User: What is the target, and where is the site?

Model: It is 5-hydroxyisourate hydrolase from Hymenoptera, an enzyme of uric acid breakdown. The site spans strands and neighbouring loops, mixing hydrophobic and charged side chains.

User: Here is the target: MTFLLLHMSTSVIKEKLSITTHVLDTSRGRPADGLFVCLYKFENNKWIFLKESTTDSNGRCQNLLQDIQENPGSGRFKIEFRVNDYFKRIATAFMYPMIDVMFDVQHPNEHYHIPLLLNPFGYTTYRGS

The starting binder is this nanobody: EVQLVESGGGLVQPGGSLRLSCAASGFLFRKNQMSWVRQAPGKGLEWIGRIYRYGYTNYNPSLKSLVTISRDNSKNTLYLQMNSLRAEDTATYYCAKGGPSVRRGYDLSAMDYWGQGTTVTVSS

Here is the predicted structure of the unmutated complex.
């Protein structure tokens, strides 16, 4: 009979590309609060700036694409963590002025969580959840 | 030839709203960072904000609550929405193409093309 569009009329949240991060300062066992990050997409042999953000009190950036008016789609991205300003603020010697984590997005309707486990002389990253 | 033509200025009462437009031609609009700048009578240039290729915006902190920048790449048009206008917002408003390759600062010298401006007068 008549198809009911109830699911379409109540609430349909379309999946959109989202990119999040979480920075843990493993030398202190605490989130890295107030750490600047930048998101870029690689296009035409250039890194195109998309957004800047700052980690919250839990060391998180909730969605680095939240204020982007155009979905950048699939491709190669990088998150640039400005760790030098963070370590200077906590008066800690460090090796890395910044850390760039490049990753490929093949499915532009998925969530990509890219955490950073950070200490002054090393770091680990992976695709989280 | 790069051309930027602002429009939408005029007389508006305090508390009113106005949307300015900037029609762009002569370059790949969708691939370029764009800015709004204003100059009040007898004052220097004041950067309002910028919009990046994919629509992320930065604003002058003193103006952030009053303005919204948007773009329509299908019409090659940049917009400035202004709300709750005050007499001190009386100025000539310019759109500009370009900006620094880095995201920091308000270096107006990095903007390579400017429009002729549109005048907004806020008066009762």
């Amino acid at each position: 009979m008549t198809f009911l569009l109830l699911h379409m009329s109540t609430s349909v949240i379309k999946e959109k590309l989202s990119i999040t991060t979480h920075v843990l300062d493993t030398s202190r066992g605490r989130p890295a609060d107030g750490l600047f990050v930048c998101l870029y997409k690689f296009e035409n042999n250039k890194w195109i700036f998309l957004k800047e953000s700052t980690t919250d009190s839990n060391g998180r950036c909730q969605n680095l694409l939240q204020d982007i008016q155009e979905n950048p789609g699939s491709g190669r991205f990088k998150i640039e963590f400005r760790v030098n300003d963070y370590f200077k603020r906590i008066a800690t010697a460090f090796m890395y002025p910044m850390i760039d984590v490049m990753f490929d997005v093949q499915h532009p309707n998925e969530h990509y969580h890219i955490p950073l486990l950070l200490n002054p002389f090393g770091y680990t990253t992976y695709r989280g959840s | 030839e790069v051309q930027l033509v602002e429009s939408g200025g005029g007389l508006v009462q305090p508390g009113g709203s106005l949307r300015l437009s900037c029609a762009a031609s002569g370059f790949l609009f969708r691939k370029n960072q764009m800015s709004w700048v204003r100059q009040a009578p007898g004052k220097g240039l004041e950067w309002i904000g910028r919009i990046y290729r994919y629509g992320y915006t930065n604003y002058n902190p003193s103006l952030k609550s009053l303005v919204t920048i948007s773009r329509d790449n299908s019409k090659n048009t940049l917009y400035l929405q202004m709300n709750s206008l005050r007499a001190e917002d009386t100025a000539t408003y310019y759109c500009a193409k370009g900006g620094p390759s880095v995201r920091r600062g308000y270096d107006l010298s990095a903007m390579d093309y400017w429009g002729q401006g549109t005048t907004v007068t806020v008066s009762s």

How should I read the comparisons?

Model: All structures and outcomes here are computed, not measured. Each design makes swaps in the template, the best binder so far, and is compared with it. Numbering runs sequentially along each chain, with no antibody scheme.

User: What does Gly55Asn in CDR2 do?

Model: It is disfavored by the calculation. The backbone of Gly55 hydrogen-bonds to target Gln69, while the variant has no reliable placement. The loop may need glycine's flexibility here, though that is an inference.

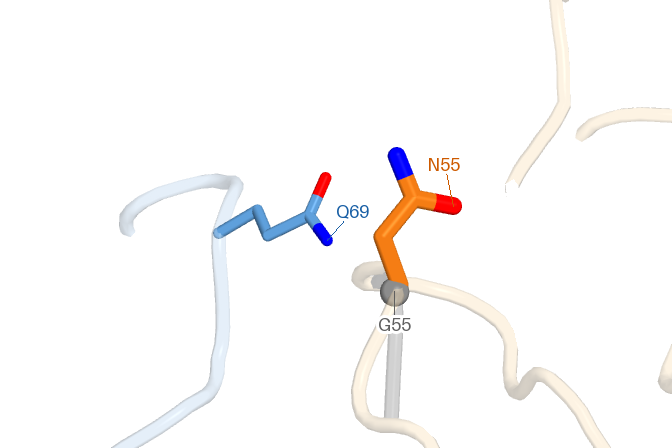
Gly55Asn near target Gln69, with old side chains gray, new ones orange and target residues blue. In every panel, a dashed line is a polar contact in that particular model; the text counts only contacts that most of the models share.

User: And Tyr54Val, next door?

Model: Computed binding goes down sharply. Tyr54 hydrogen-bonds to target Glu43, rests against target Glu43, Ile48, Leu50, Glu70 and Pro72, and pairs its backbone with target Gln69 and Glu70. The variant's pose is uncertain, but valine is probably too short to span that surface.

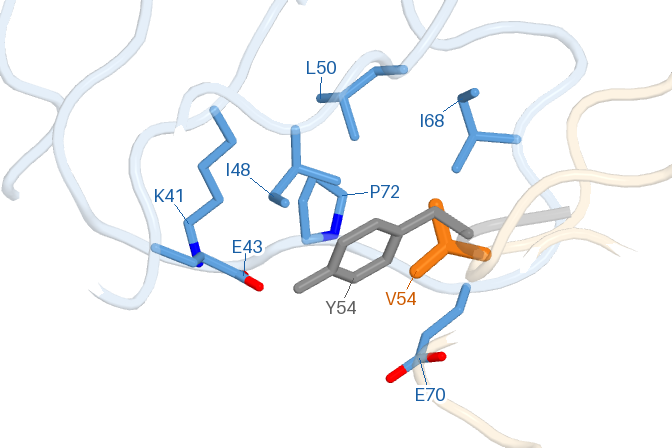
Tyr54Val laid onto the template's pose, with target Glu43, Ile48, Leu50 and Pro72.

User: What about Gly99Asp in CDR3?

Model: The modelled interface improves. Gly99 has no lasting contact, whereas Asp99 just reaches target Lys46. Opposite charges plausibly help even with so light a touch. This design becomes the template.

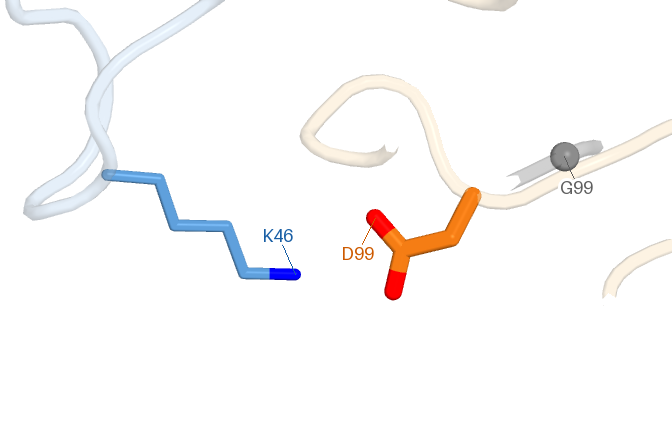
Gly99Asp beside target Lys46, with the old binder laid onto the new pose.

User: How does Tyr56Arg + Pro100Val fare?

Model: The modelled interaction gets much weaker. In the template, Tyr56 in CDR2 lies against target Phe49, Lys51 and Glu52, and Pro100 in CDR3 against target Ile48. The variant cannot be placed with confidence. Losing the aromatic ring or proline's rigidity could matter, but the effects cannot be separated.

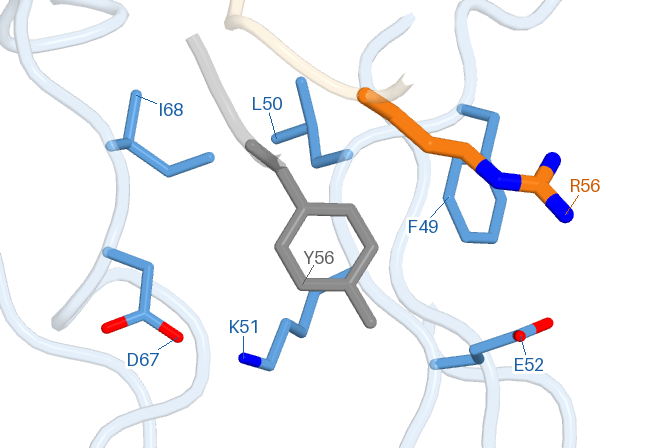
The Tyr56Arg swap, with target Phe49, Lys51 and Glu52.

User: What happens with Tyr54Lys?

Model: It is predicted to diminish binding greatly. Tyr54 here bonds to target Glu43 and nestles among target Leu50, Ile68, Glu70 and Pro72. Lysine might seem suited to those glutamates, yet no dependable pose emerges, suggesting that charge cannot replace the ring.

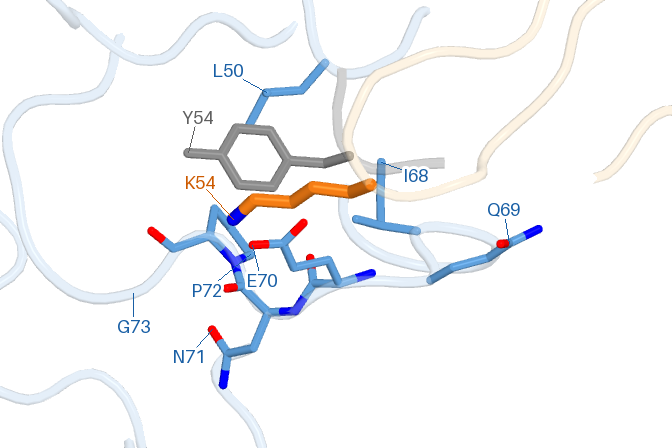
Tyr54Lys laid onto the template's pose, with target Leu50, Ile68, Glu70 and Pro72.

User: And Arg53Val + Tyr56Gly, both in CDR2?

Model: The modelled interface deteriorates. Val53 keeps arginine's contact with target Ile48 but loses its salt bridges to target Glu43 and Glu70. Gly56 gives up tyrosine's packing and only grazes target Asp67 and Ile68. New contacts, including backbone hydrogen bonds from binder Thr57 to target Asp67 and binder Pro100 to target Phe49, apparently fail to compensate. This pair alone cannot show which swap is responsible.

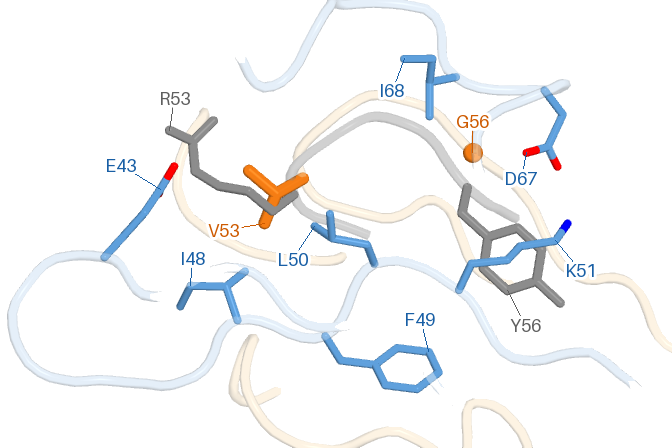
Arg53Val + Tyr56Gly, with target Glu43, Ile48, Phe49 and Asp67.

User: What does Asn58Lys in CDR2 give?

Model: Computed binding goes up. Asn58 hydrogen-bonds to target Glu52, while Lys58 lies along that glutamate and forms a salt bridge with it. The charge pairing likely explains the gain, and Lys58 joins the template.

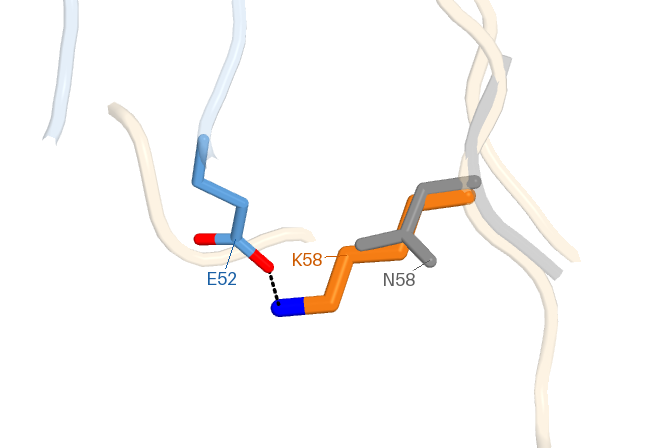
Asn58Lys beside target Glu52.

User: What about Tyr56Gly by itself?

Model: The calculation strongly disfavors it. Tyrosine's packing against target Phe49, Lys51 and Glu52 gives way to faint contact with target Leu50 and Asp67. Binder Arg53 also loses target Ile48 and Glu70, and binder Arg103 leaves target Cys38 while gaining a salt bridge to target Glu80. In this template, the ring seems to steady the wider interface.

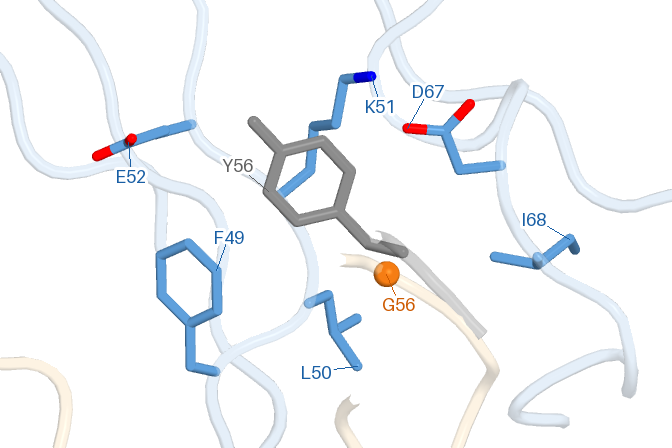
Tyr56Gly, with target Phe49, Leu50, Lys51, Glu52 and Asp67.

User: And Arg53Val by itself?

Model: Computed binding is about the same, so the template keeps Arg53. The salt bridges to target Glu43 and Glu70 go, but contact with target Ile48 stays. Binder Gly55 gains a backbone hydrogen bond to target Gln69, while binder Tyr54 loses target Ile68. The bridges appear dispensable, which points to Tyr56Gly as the burden in the earlier pair.

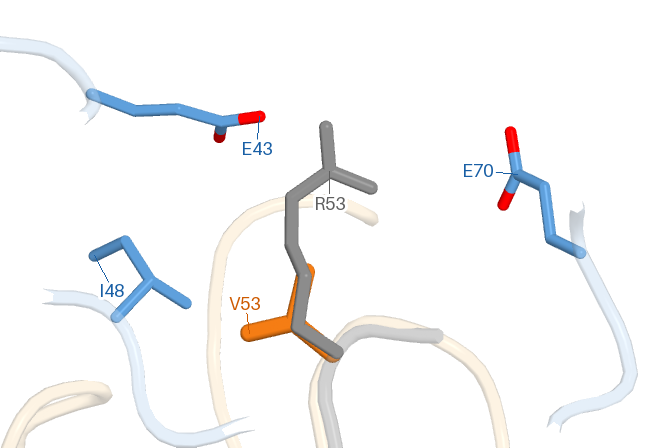
Arg53Val, with target Glu43, Ile48 and Glu70.

User: How does Tyr56Gly + Lys58Asn compare?

Model: The modelled interface deteriorates severely. The swaps remove both the ring lying against target Phe49, Lys51 and Glu52 and the charge paired with target Glu52. The resulting pose is too uncertain for new contacts to be described.

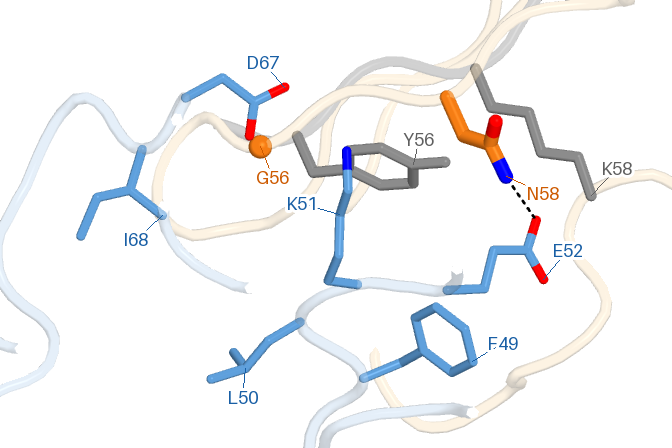
Tyr56Gly + Lys58Asn, with target Phe49, Lys51 and Glu52.

User: And Tyr52Leu + Lys58Asn?

Model: This pair is predicted to boost binding and is carried forward. In CDR2, Tyr52 touches target Phe49, whereas Leu52 reaches target Leu50 as well. Asn58 loses lysine's salt bridge and holds no steady contact. Binder Arg50 now meets target Phe49, and binder Tyr56 leaves target Phe49 and Glu52. Since Asn58 ranks below Lys58 when Tyr52 is present, leucine is the likely source of the gain, perhaps fitting this hydrophobic patch more snugly.

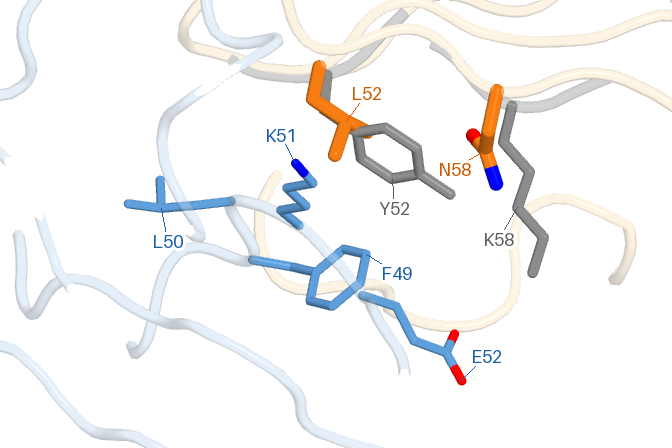
Tyr52Leu + Lys58Asn, with target Phe49, Leu50 and Glu52.

User: What does Arg50Val in CDR2 do?

Model: Computed binding drops steeply. Arg50 leans on target Phe49, but Val50 makes no stable contact, and binder Arg103 stops packing against target Arg82. Arginine's length probably lets it reach the aromatic ring.

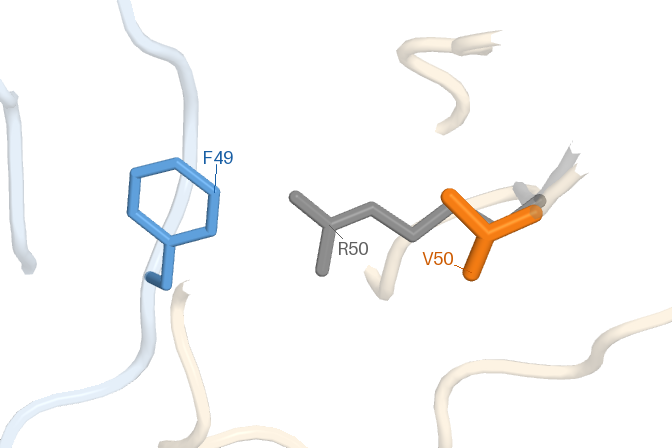
Arg50Val beside target Phe49.

User: What about Tyr56Gly on the current template?

Model: The modelled interaction gets stronger, and this design becomes the template. Tyr56 here contacts target Lys51 and Asp67, while Gly56 merely brushes target Asp67 and Ile68. Binder Tyr54 trades packing on target Glu43 for target Ile68. The design differs from the strongly disfavored Tyr56Gly + Lys58Asn only by Leu52. Plausibly, once binder Leu52 and Arg50 cover target Phe49, the ring at 56 is unnecessary and removing it lets the loop settle.

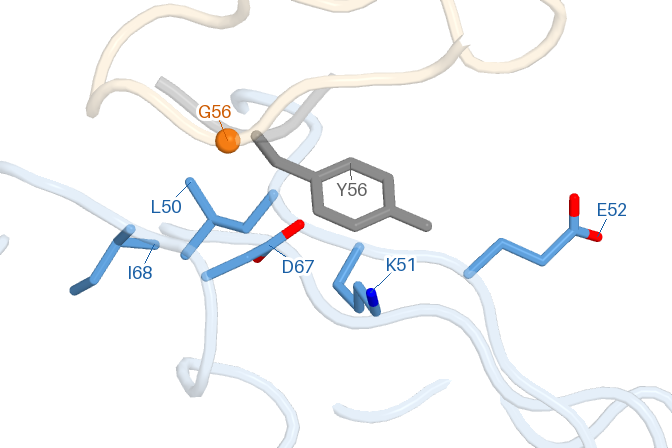
Tyr56Gly, with target Lys51, Asp67 and Ile68.

User: How does Tyr54His fare?

Model: It is heavily disfavored by the calculation. His54 still touches target Ile68 and Pro72 and bonds to the target backbone, but loses tyrosine's hydrogen bond to target Glu43 and its packing on target Leu50 and Glu70. The links from binder Arg53 to target Glu70 and binder Gly55 to target Gln69 also go. The smaller ring apparently cannot bridge the site.

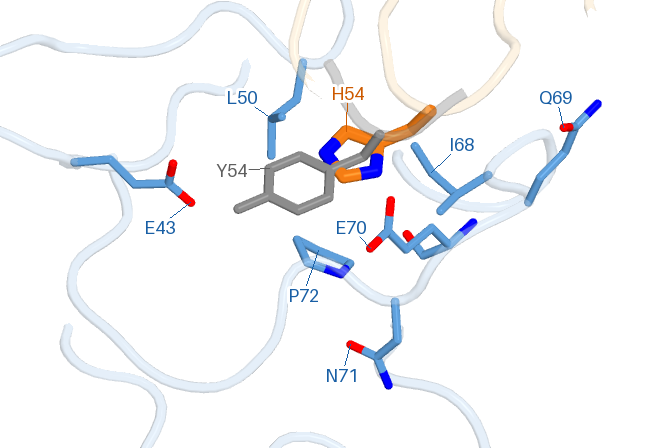
Tyr54His, with target Glu43, Leu50, Ile68, Glu70 and Pro72.

User: And Arg103Ile in CDR3?

Model: The modelled interaction gets far weaker. Arg103 lies across target Cys38 and Phe49 and forms a salt bridge with target Glu52, despite the like charge of nearby target Arg82. Ile103 contacts target Tyr40 and Phe49 but cannot make the bridge. Hydrophobic contact alone seems insufficient.

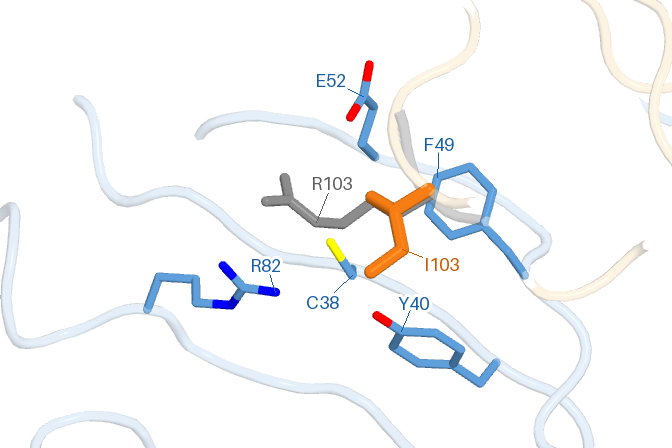
Arg103Ile, with target Cys38, Tyr40, Phe49, Glu52 and Arg82.

User: What happens with Tyr54Leu?

Model: The modelled interface deteriorates markedly. Leucine preserves the packing against target Leu50, Ile68, Glu70 and Pro72, but the hydrogen bond to target Glu43 and the backbone bond to target Glu70 disappear. So does binder Arg53's bridge to target Glu70. Tyrosine's hydroxyl and flat shape probably matter beyond its bulk.

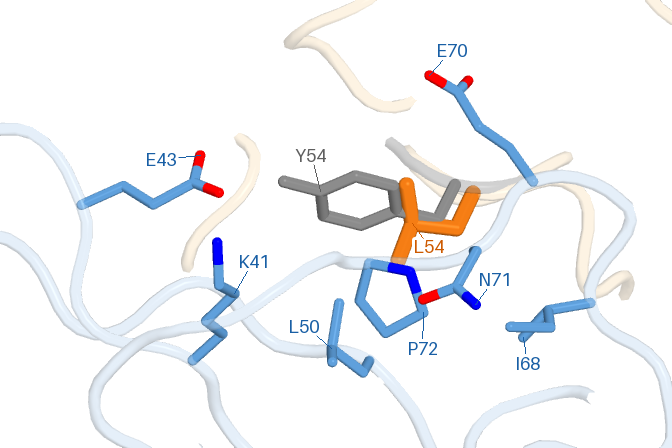
Tyr54Leu, with target Glu43, Leu50, Ile68, Glu70 and Pro72.

User: And Tyr54Asp?

Model: Computed binding goes down a long way, and no trustworthy pose remains. Aspartate lacks the ring that sits among target Leu50, Ile68 and Pro72, and its charge may also repel target Glu43 and Glu70.

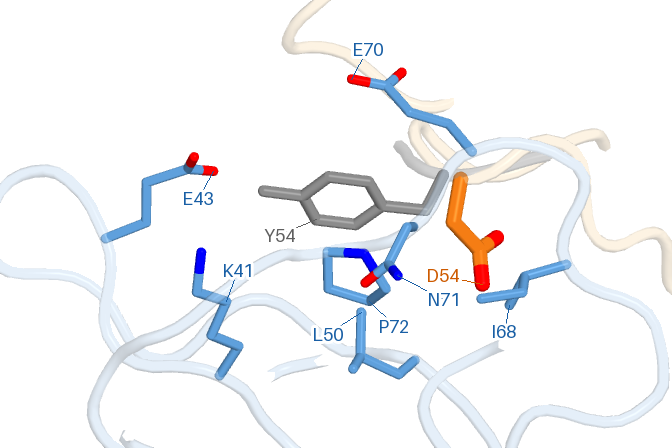
Tyr54Asp laid onto the template's pose, with target Glu43, Leu50 and Glu70.

User: Which design is best overall?

Model: The one with Tyr52Leu + Tyr56Gly + Gly99Asp, with position 58 back to asparagine. Its predicted binding is far stronger than the start's, and its interface is confidently modelled.

Its sequence is: EVQLVESGGGLVQPGGSLRLSCAASGFLFRKNQMSWVRQAPGKGLEWIGRILRYGGTNYNPSLKSLVTISRDNSKNTLYLQMNSLRAEDTATYYCAKGDPSVRRGYDLSAMDYWGQGTTVTVSS

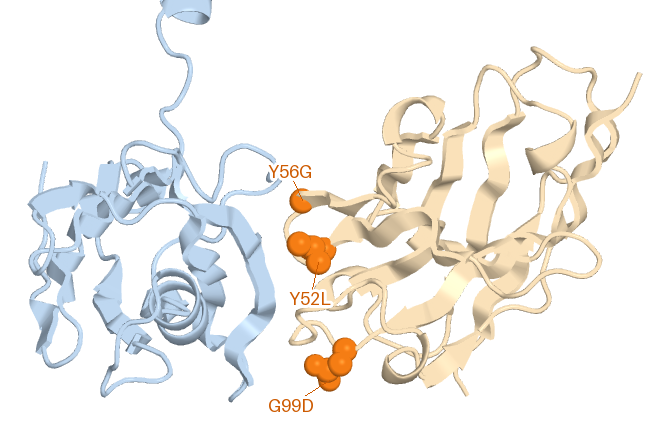
The whole final complex, target pale blue and binder pale orange, with side chains that differ from the start as orange spheres.

User: What does this target want from a binder?

Model: The predictions favor covering the hydrophobic stretch from target Ile48 to Leu50 while pairing with the charges around it. In the binder, they favor Tyr54 over every replacement tried, its ring packed and its hydroxyl toward target Glu43. They also favor long Arg50 and hydrophobic Leu52 against target Phe49, Arg103 bridging to target Glu52, and acidic Asp99, which forms a salt bridge with target Lys46 in the final model. Glycine is preferred to asparagine at 55, and to tyrosine at 56 only with Leu52 present.

Binder Arg30 and Lys31 pair with target Glu70 and Glu43, and binder Pro100 rests on target Ile48, but none is tested alone. Binder Arg53 appears replaceable by valine, and Lys58 helps alongside Tyr52 but is untested with Leu52.

The predictions argue against replacing binder Tyr54, shortening Arg50 or Arg103 to branched hydrophobic residues, and removing Tyr56 while Tyr52 remains.